# Mutating a nanobody against a PilS domain protein

The target was a type 4 secretion system PilS N-terminal domain-containing protein from Xanthomonadaceae, possibly a single domain of the full protein. Its site was a patch of β-strands bordered by loops.

Target sequence: MLGAIVIAILGVARGARGSSKVQTESQNYNALIECARNMKSAGTYGASGTNLLPAAINRQCIPTTMPVTGTTVSNQFGGAVTLVSTGTGFIFSTAAIPTEVCGGIATDLSQSGAYSTKINGGTGITGPVTVAQADAGCSSDANTIAWTISN

Starting nanobody (VHH): QVQLQESGGGLVMTGGSLRLSCAVSGRTIDDYVIAWFRQAPGKEREFVSGMFFFSGVTYSADSVKDRFTISRDKTKNTVYLQMNSLKPEDTAVYYCAAVRESSGNYGSDSSSYAYWGQGTQVTVSS

Backbone model:
């Protein structure tokens, strides 16, 4: 178990923004977003308002580290994950994100795509989320981050 | 339990505007999806617009997304539907509906929603 102790110590030394939880969630969310992109057919994700989670579950493209119960998909914190079509794009959201990892997740995911990011229902941020914006938005013990993806 | 009450319906001329309200009582709805549906005589209930109440992200049916805007007031636990450029085909009873977003049931399917208001009539005349 020496390797696990070393990993835990290094994670704490680097701070919550670079933690293994941030990396795990970012990888899971990117995988789910790519699953959603693969659902695009003839330029569309279906009619605006279509719930894309059942299709993602049926395609078996939900990362195995994200619990699935019926039509519910959860993150590692027990928060609900949502995925809904806007027609030519979609909305992805994740809830119950602890304060200490919220900023890292918001900044990390926004750098991988042309997204509009809302933290706790705040102003949408197009493109990369800065540390200052993330710190200002991630003001709760349990945060919600939502991305509107236009392609 | 969650209770929903619509208001703001009425008679309006083609090209006019109305704002519907859905007042929610019984509990805080931060973790709910609130959606508007409508049902014209002889037709099935159809999705209009939906909102994840806390995050403020919205999605709307293609037929209305350039004319209707859904919004909320967190302090009043109220969701609004601003309807502009109204057409006779918008004539319907409009319902608000709610479901917990953690249920995994939301979007445009009316069977996904657990709570429903009684509806408000919107009539668009020539």

Numbering runs sequentially along each chain and follows no antibody scheme. Every structure and outcome here came from a predictive model, and none was tested experimentally.

The target's strands presented T82, V84 and I91, and its loops presented S48, G49, N51 and T144. The binder met this surface mainly through CDR2 and CDR3. Each mutant was built on, and compared with, the best design so far, called the working design.

## F52S

F52S, in CDR2, was predicted to destabilize the complex severely. The binder's F52 had rested against target T82 and V84, and with serine no reliable binding pose emerged. A small polar side chain probably could not cover this largely nonpolar patch.

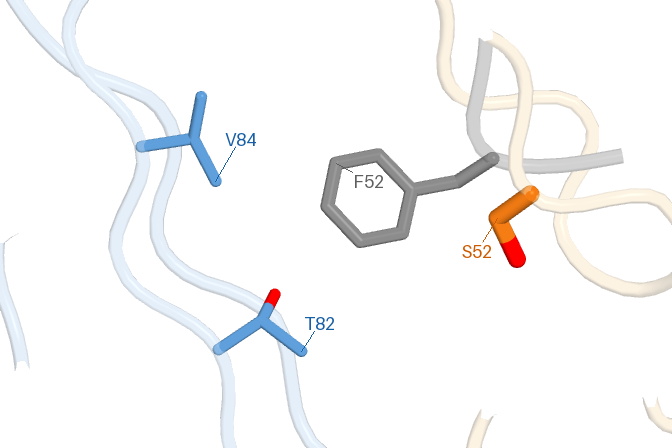
F52S beside target T82 and V84, with the old side chain in gray, the new one in orange and target residues in blue. These views use one predicted model apiece and draw its polar contacts as dashes; the text counts only contacts that most of the models share.

## F52V+G107M

The double mutant F52V+G107M ranked far lower and could not be placed with confidence. Valine may have been too short to reach target T82 and V84, or methionine may have crowded the spot where binder G107 grazed target G49. The two effects could not be separated.

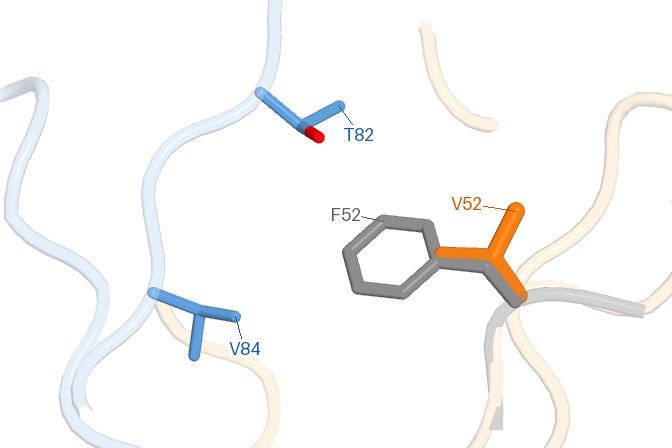
F52V near target T82 and V84, with the mutant laid onto the earlier pose.

## G107A

Predicted affinity was lower with G107A, in CDR3. Alanine made only marginal contact with target G49 and N51, while the neighboring binder residue Y106 lost its hydrogen bond and packing with N51. Even one methyl group seemed enough to disturb this stretch of the loop.

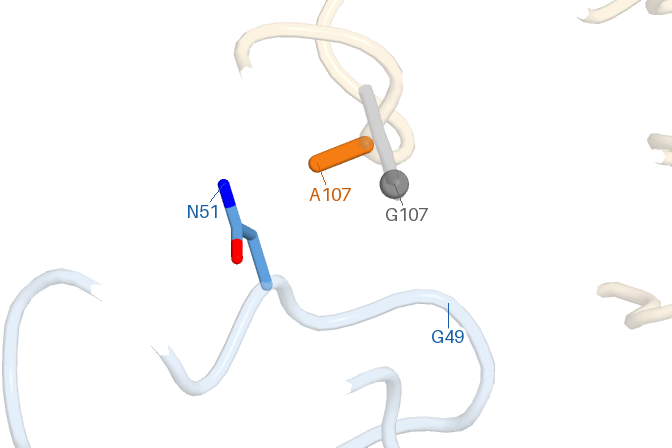
G107A with target G49 and N51.

## S55V

S55V, in CDR2, was expected to enhance affinity, and this mutant became the working design. Serine had only brushed target K118, G121 and T144, whereas valine packed against G121, T144 and A146. Its branched, nonpolar side chain probably filled the space better. Elsewhere, binder Y59 gained packing with target I91, and binder S102 lost its backbone hydrogen bond to target T72.

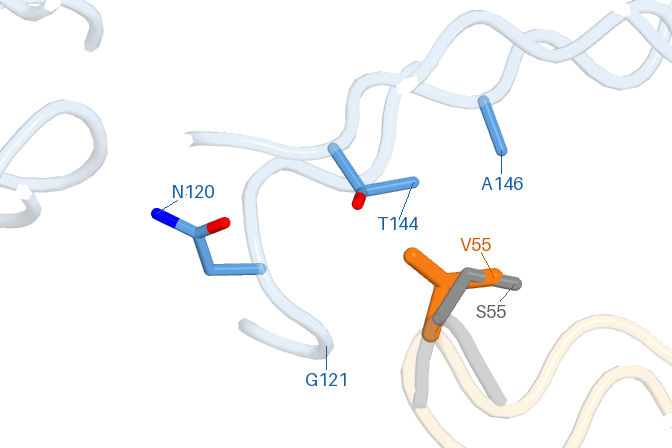
S55V among target N120, G121, T144 and A146.

## G107R

G107R was predicted to be highly damaging. Glycine had lightly touched target G49 and V84, and the arginine mutant had no dependable pose. As with alanine, the likely problem was too little room, or a backbone shape that suited glycine.

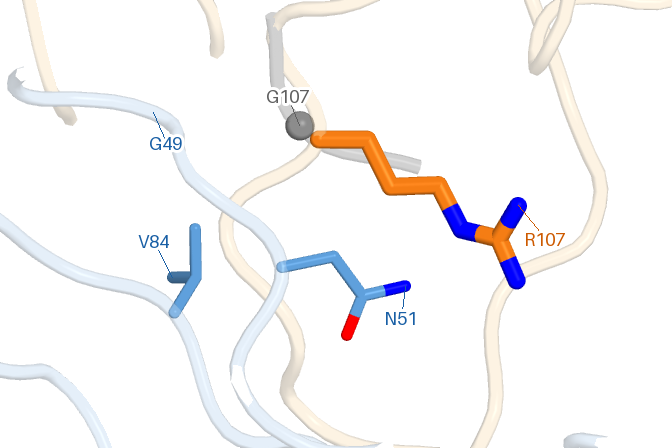
G107R laid onto the earlier pose, near target G49, N51 and V84.

## T58A

T58A ranked higher and was carried forward. This CDR2 threonine had skimmed target I91, and alanine skimmed both T86 and I91. Such faint contacts did not explain the gain.

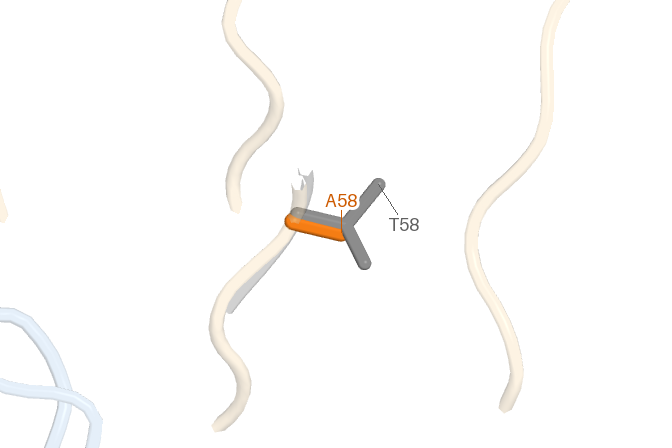
T58A, with no target residue close enough to be drawn.

## Y106W

With Y106W, predicted affinity fell sharply. The CDR3 tyrosine had packed against target N51 and T82 and hydrogen-bonded to the backbone of L83. Tryptophan lay against N51 and V84 but lacked that bond. An aromatic ring alone was apparently insufficient, and tyrosine's hydroxyl or narrower shape may have mattered.

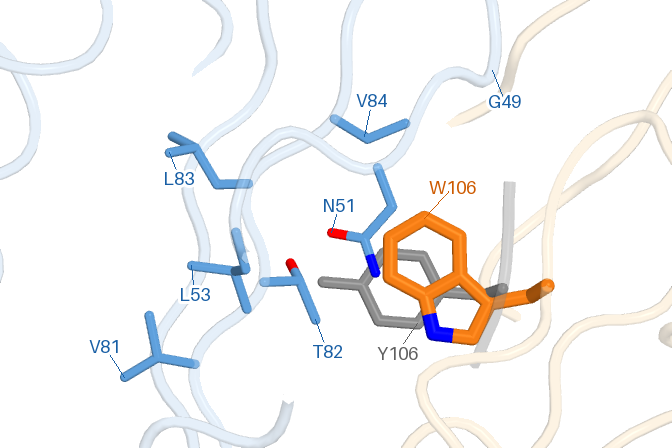
Y106W with nearby target residues, including N51, T82, L83 and V84.

## T28G+F52L

Together, T28G+F52L were predicted to stabilize the complex, and both joined the working design. Binder position 28, in CDR1, had no persistent target contact before or after. Leucine kept the packing of F52 against target T82 and V84, consistent with a need for a sizeable hydrophobic group that does not have to be aromatic.

The pose also shifted. Binder Y59 gained packing with target S48, while binder F54 and V55 lost theirs with target N120 and A146, respectively. The backbone hydrogen bond from binder G56 to target K118 disappeared too. Neither mutation was tried alone, so the credit belonged to the pair.

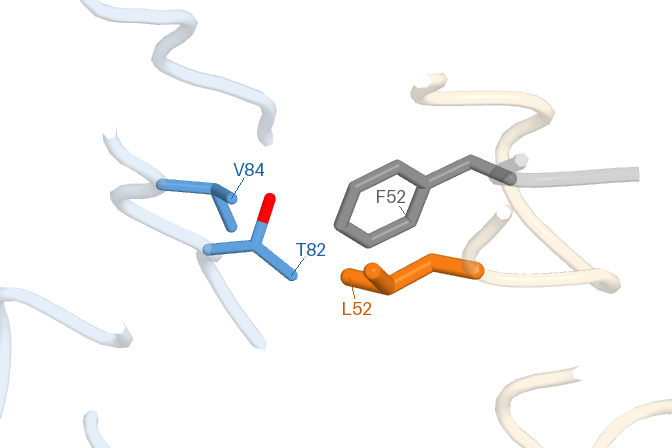
F52L against target T82 and V84.

## N105F

N105F, in CDR3, was expected to reduce affinity greatly. Asparagine had made no lasting contact, whereas phenylalanine packed against target V84 and formed a backbone hydrogen bond to target N51. The pose moved again, restoring the lost contacts of binder F54, V55 and G56. However, binder L52 came away from target T82 and V84, and binder Y59 from target S48. The new ring may have competed with L52 for the same patch, at a greater cost than its own contacts repaid.

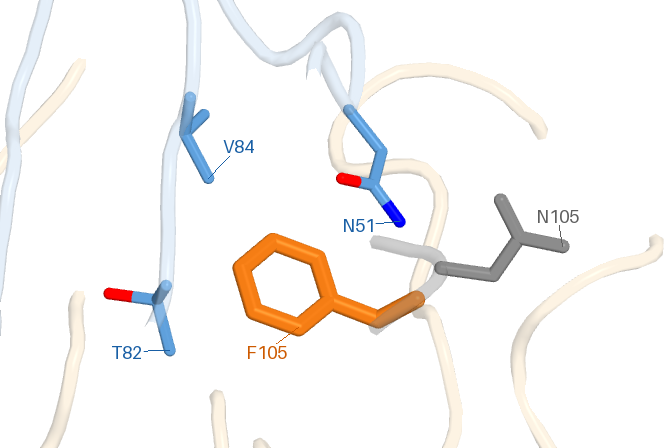
N105F near target N51, T82 and V84, with the old binder laid onto the new pose.

## Y106R

The Y106R mutant ranked far below the working design. Tyrosine had been lying against target N51, and with arginine no convincing pose was found. Arginine can donate hydrogen bonds, but its flexible, charged chain was probably a poor substitute for the rigid phenol ring.

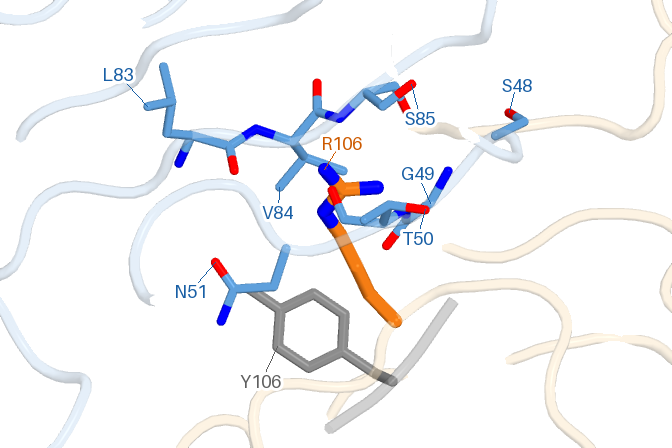
Y106R laid onto the earlier pose, near target residues including G49, N51, L83 and V84.

## F54L

F54L, in CDR2, was predicted to be tolerated, ranking about the same, and the working design kept F54. The ring had packed against target T144, while leucine only grazed A95 and T144. Binder V55 gained packing with target S93, which may have offset the loss.

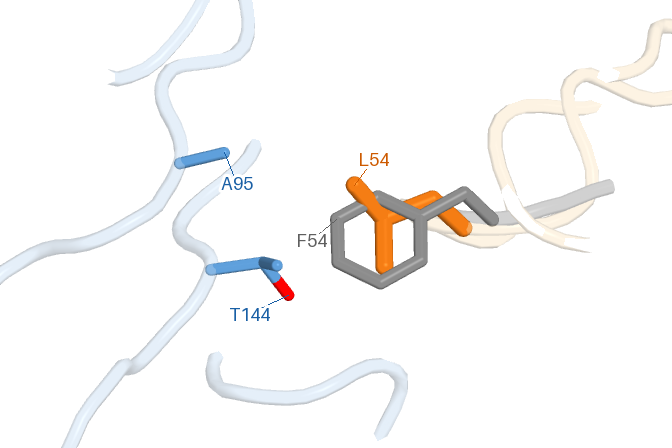
F54L beside target A95 and T144.

## V33A

Predicted affinity was higher with V33A, and the mutation was kept. Neither residue at this CDR1 position held a steady contact with the target. Target V84, however, changed partners, losing binder L52 and gaining binder Y106. The benefit was presumably indirect, perhaps because a smaller side chain let the binding loops settle differently.

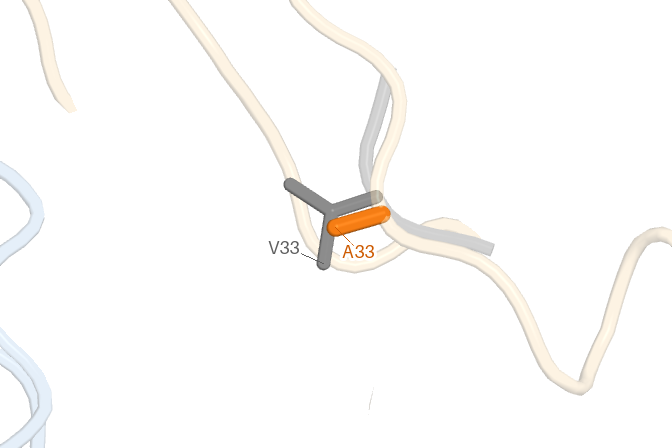
V33A, with no target residue near enough to be shown.

## V57Q+S102P

V57Q+S102P was predicted to destabilize the complex greatly, leaving no trustworthy pose. Binder V57 had covered target V84 and I91, a hydrophobic surface likely to suit glutamine poorly. Binder S102 had hardly touched target T71, but proline could have constrained the CDR3 backbone. Either mutation, or both, could have been responsible.

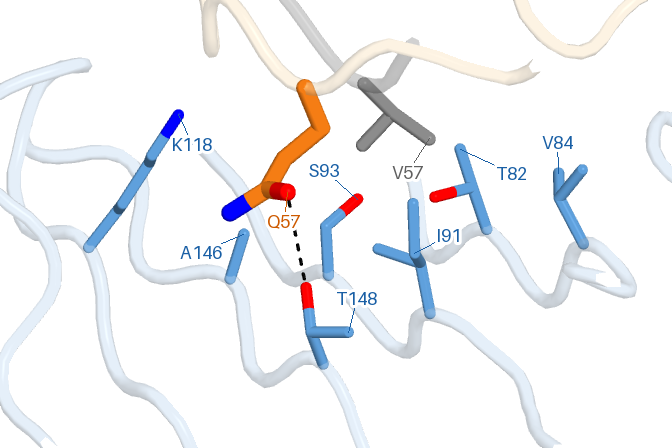
V57Q with surrounding target residues, including V84, I91 and S93.

## G107N

G107N ranked much lower. Asparagine added only a glancing contact with target T50 to the one with G49, and binder F54 lost its packing against target T144. A change in CDR3 had thus reached CDR2, suggesting again that a side chain here interfered with how the binder was seated.

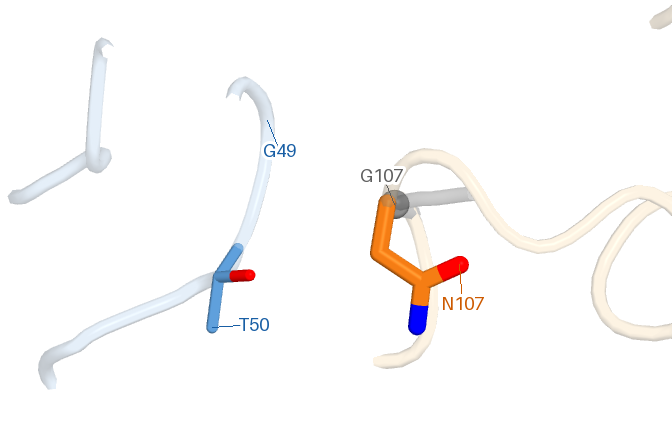
G107N next to target G49 and T50.

## S102R

S102R was expected to reduce affinity. Serine had sat at the fringe of target T71, and arginine found no stable partner. Losing so slight a contact did not clearly account for the decline.

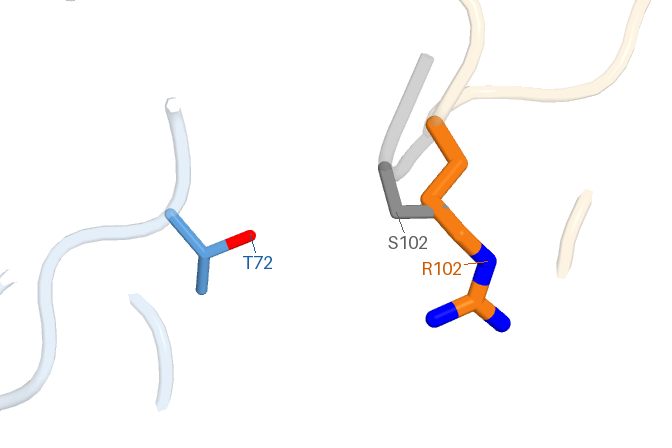
S102R near target T72.

## Y59S

For Y59S, in CDR2, predicted affinity was far lower. Tyrosine had spanned target G49 and V84, linking a loop to a strand, and the serine mutant could not be positioned reliably. Serine retained a hydroxyl, so the ring's reach and packing surface were probably what was missing.

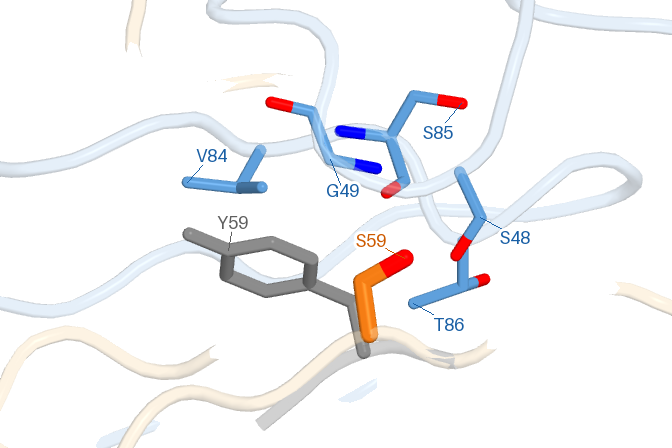
Y59S laid onto the earlier pose, near target S48, G49, V84, S85 and T86.

## T28G+V33A+F52L+S55V+T58A

The best design overall combined T28G+V33A+F52L+S55V+T58A. It ranked far higher than the starting nanobody, and its interface was predicted with confidence.

Final sequence: QVQLQESGGGLVMTGGSLRLSCAVSGRGIDDYAIAWFRQAPGKEREFVSGMLFFVGVAYSADSVKDRFTISRDKTKNTVYLQMNSLKPEDTAVYYCAAVRESSGNYGSDSSSYAYWGQGTQVTVSS

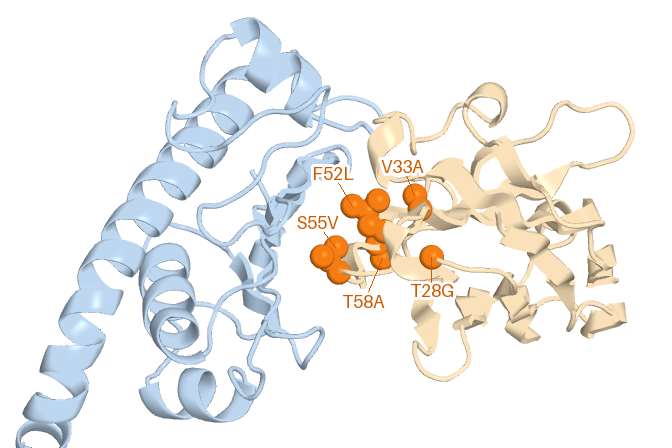
The whole final complex, with the target in pale blue, the binder in pale orange and side chains that differ from the start as orange spheres.

## What this target wanted from a binder

The predictions favored a hydrophobic CDR2 face. Binder L52 lay on target T82, V57 on target V84 and I91, Y59 on target G49 and V84, and both F54 and V55 on target T144. Phenylalanine or leucine served at binder positions 52 and 54, valine outranked serine at 55, and tyrosine far outranked serine at 59. Alanine was preferred at 33 and 58, although neither position packed directly against the target.

In CDR3, the predictions favored tyrosine at 106, which hydrogen-bonded to target N51 and packed against N51 and V84, followed by glycine at 107. Backbone hydrogen bonds from binder S60 to target S48 and from binder G104 to target N51 completed the interface.

The binder changes they disfavored were serine at 52 or 59, tryptophan or arginine at 106, every side chain tried at 107, phenylalanine at 105 and arginine at 102. V57Q+S102P and F52V+G107M were disfavored as pairs. Added contacts were not enough in themselves, and they appeared to help when the existing packing across the target's strands was preserved.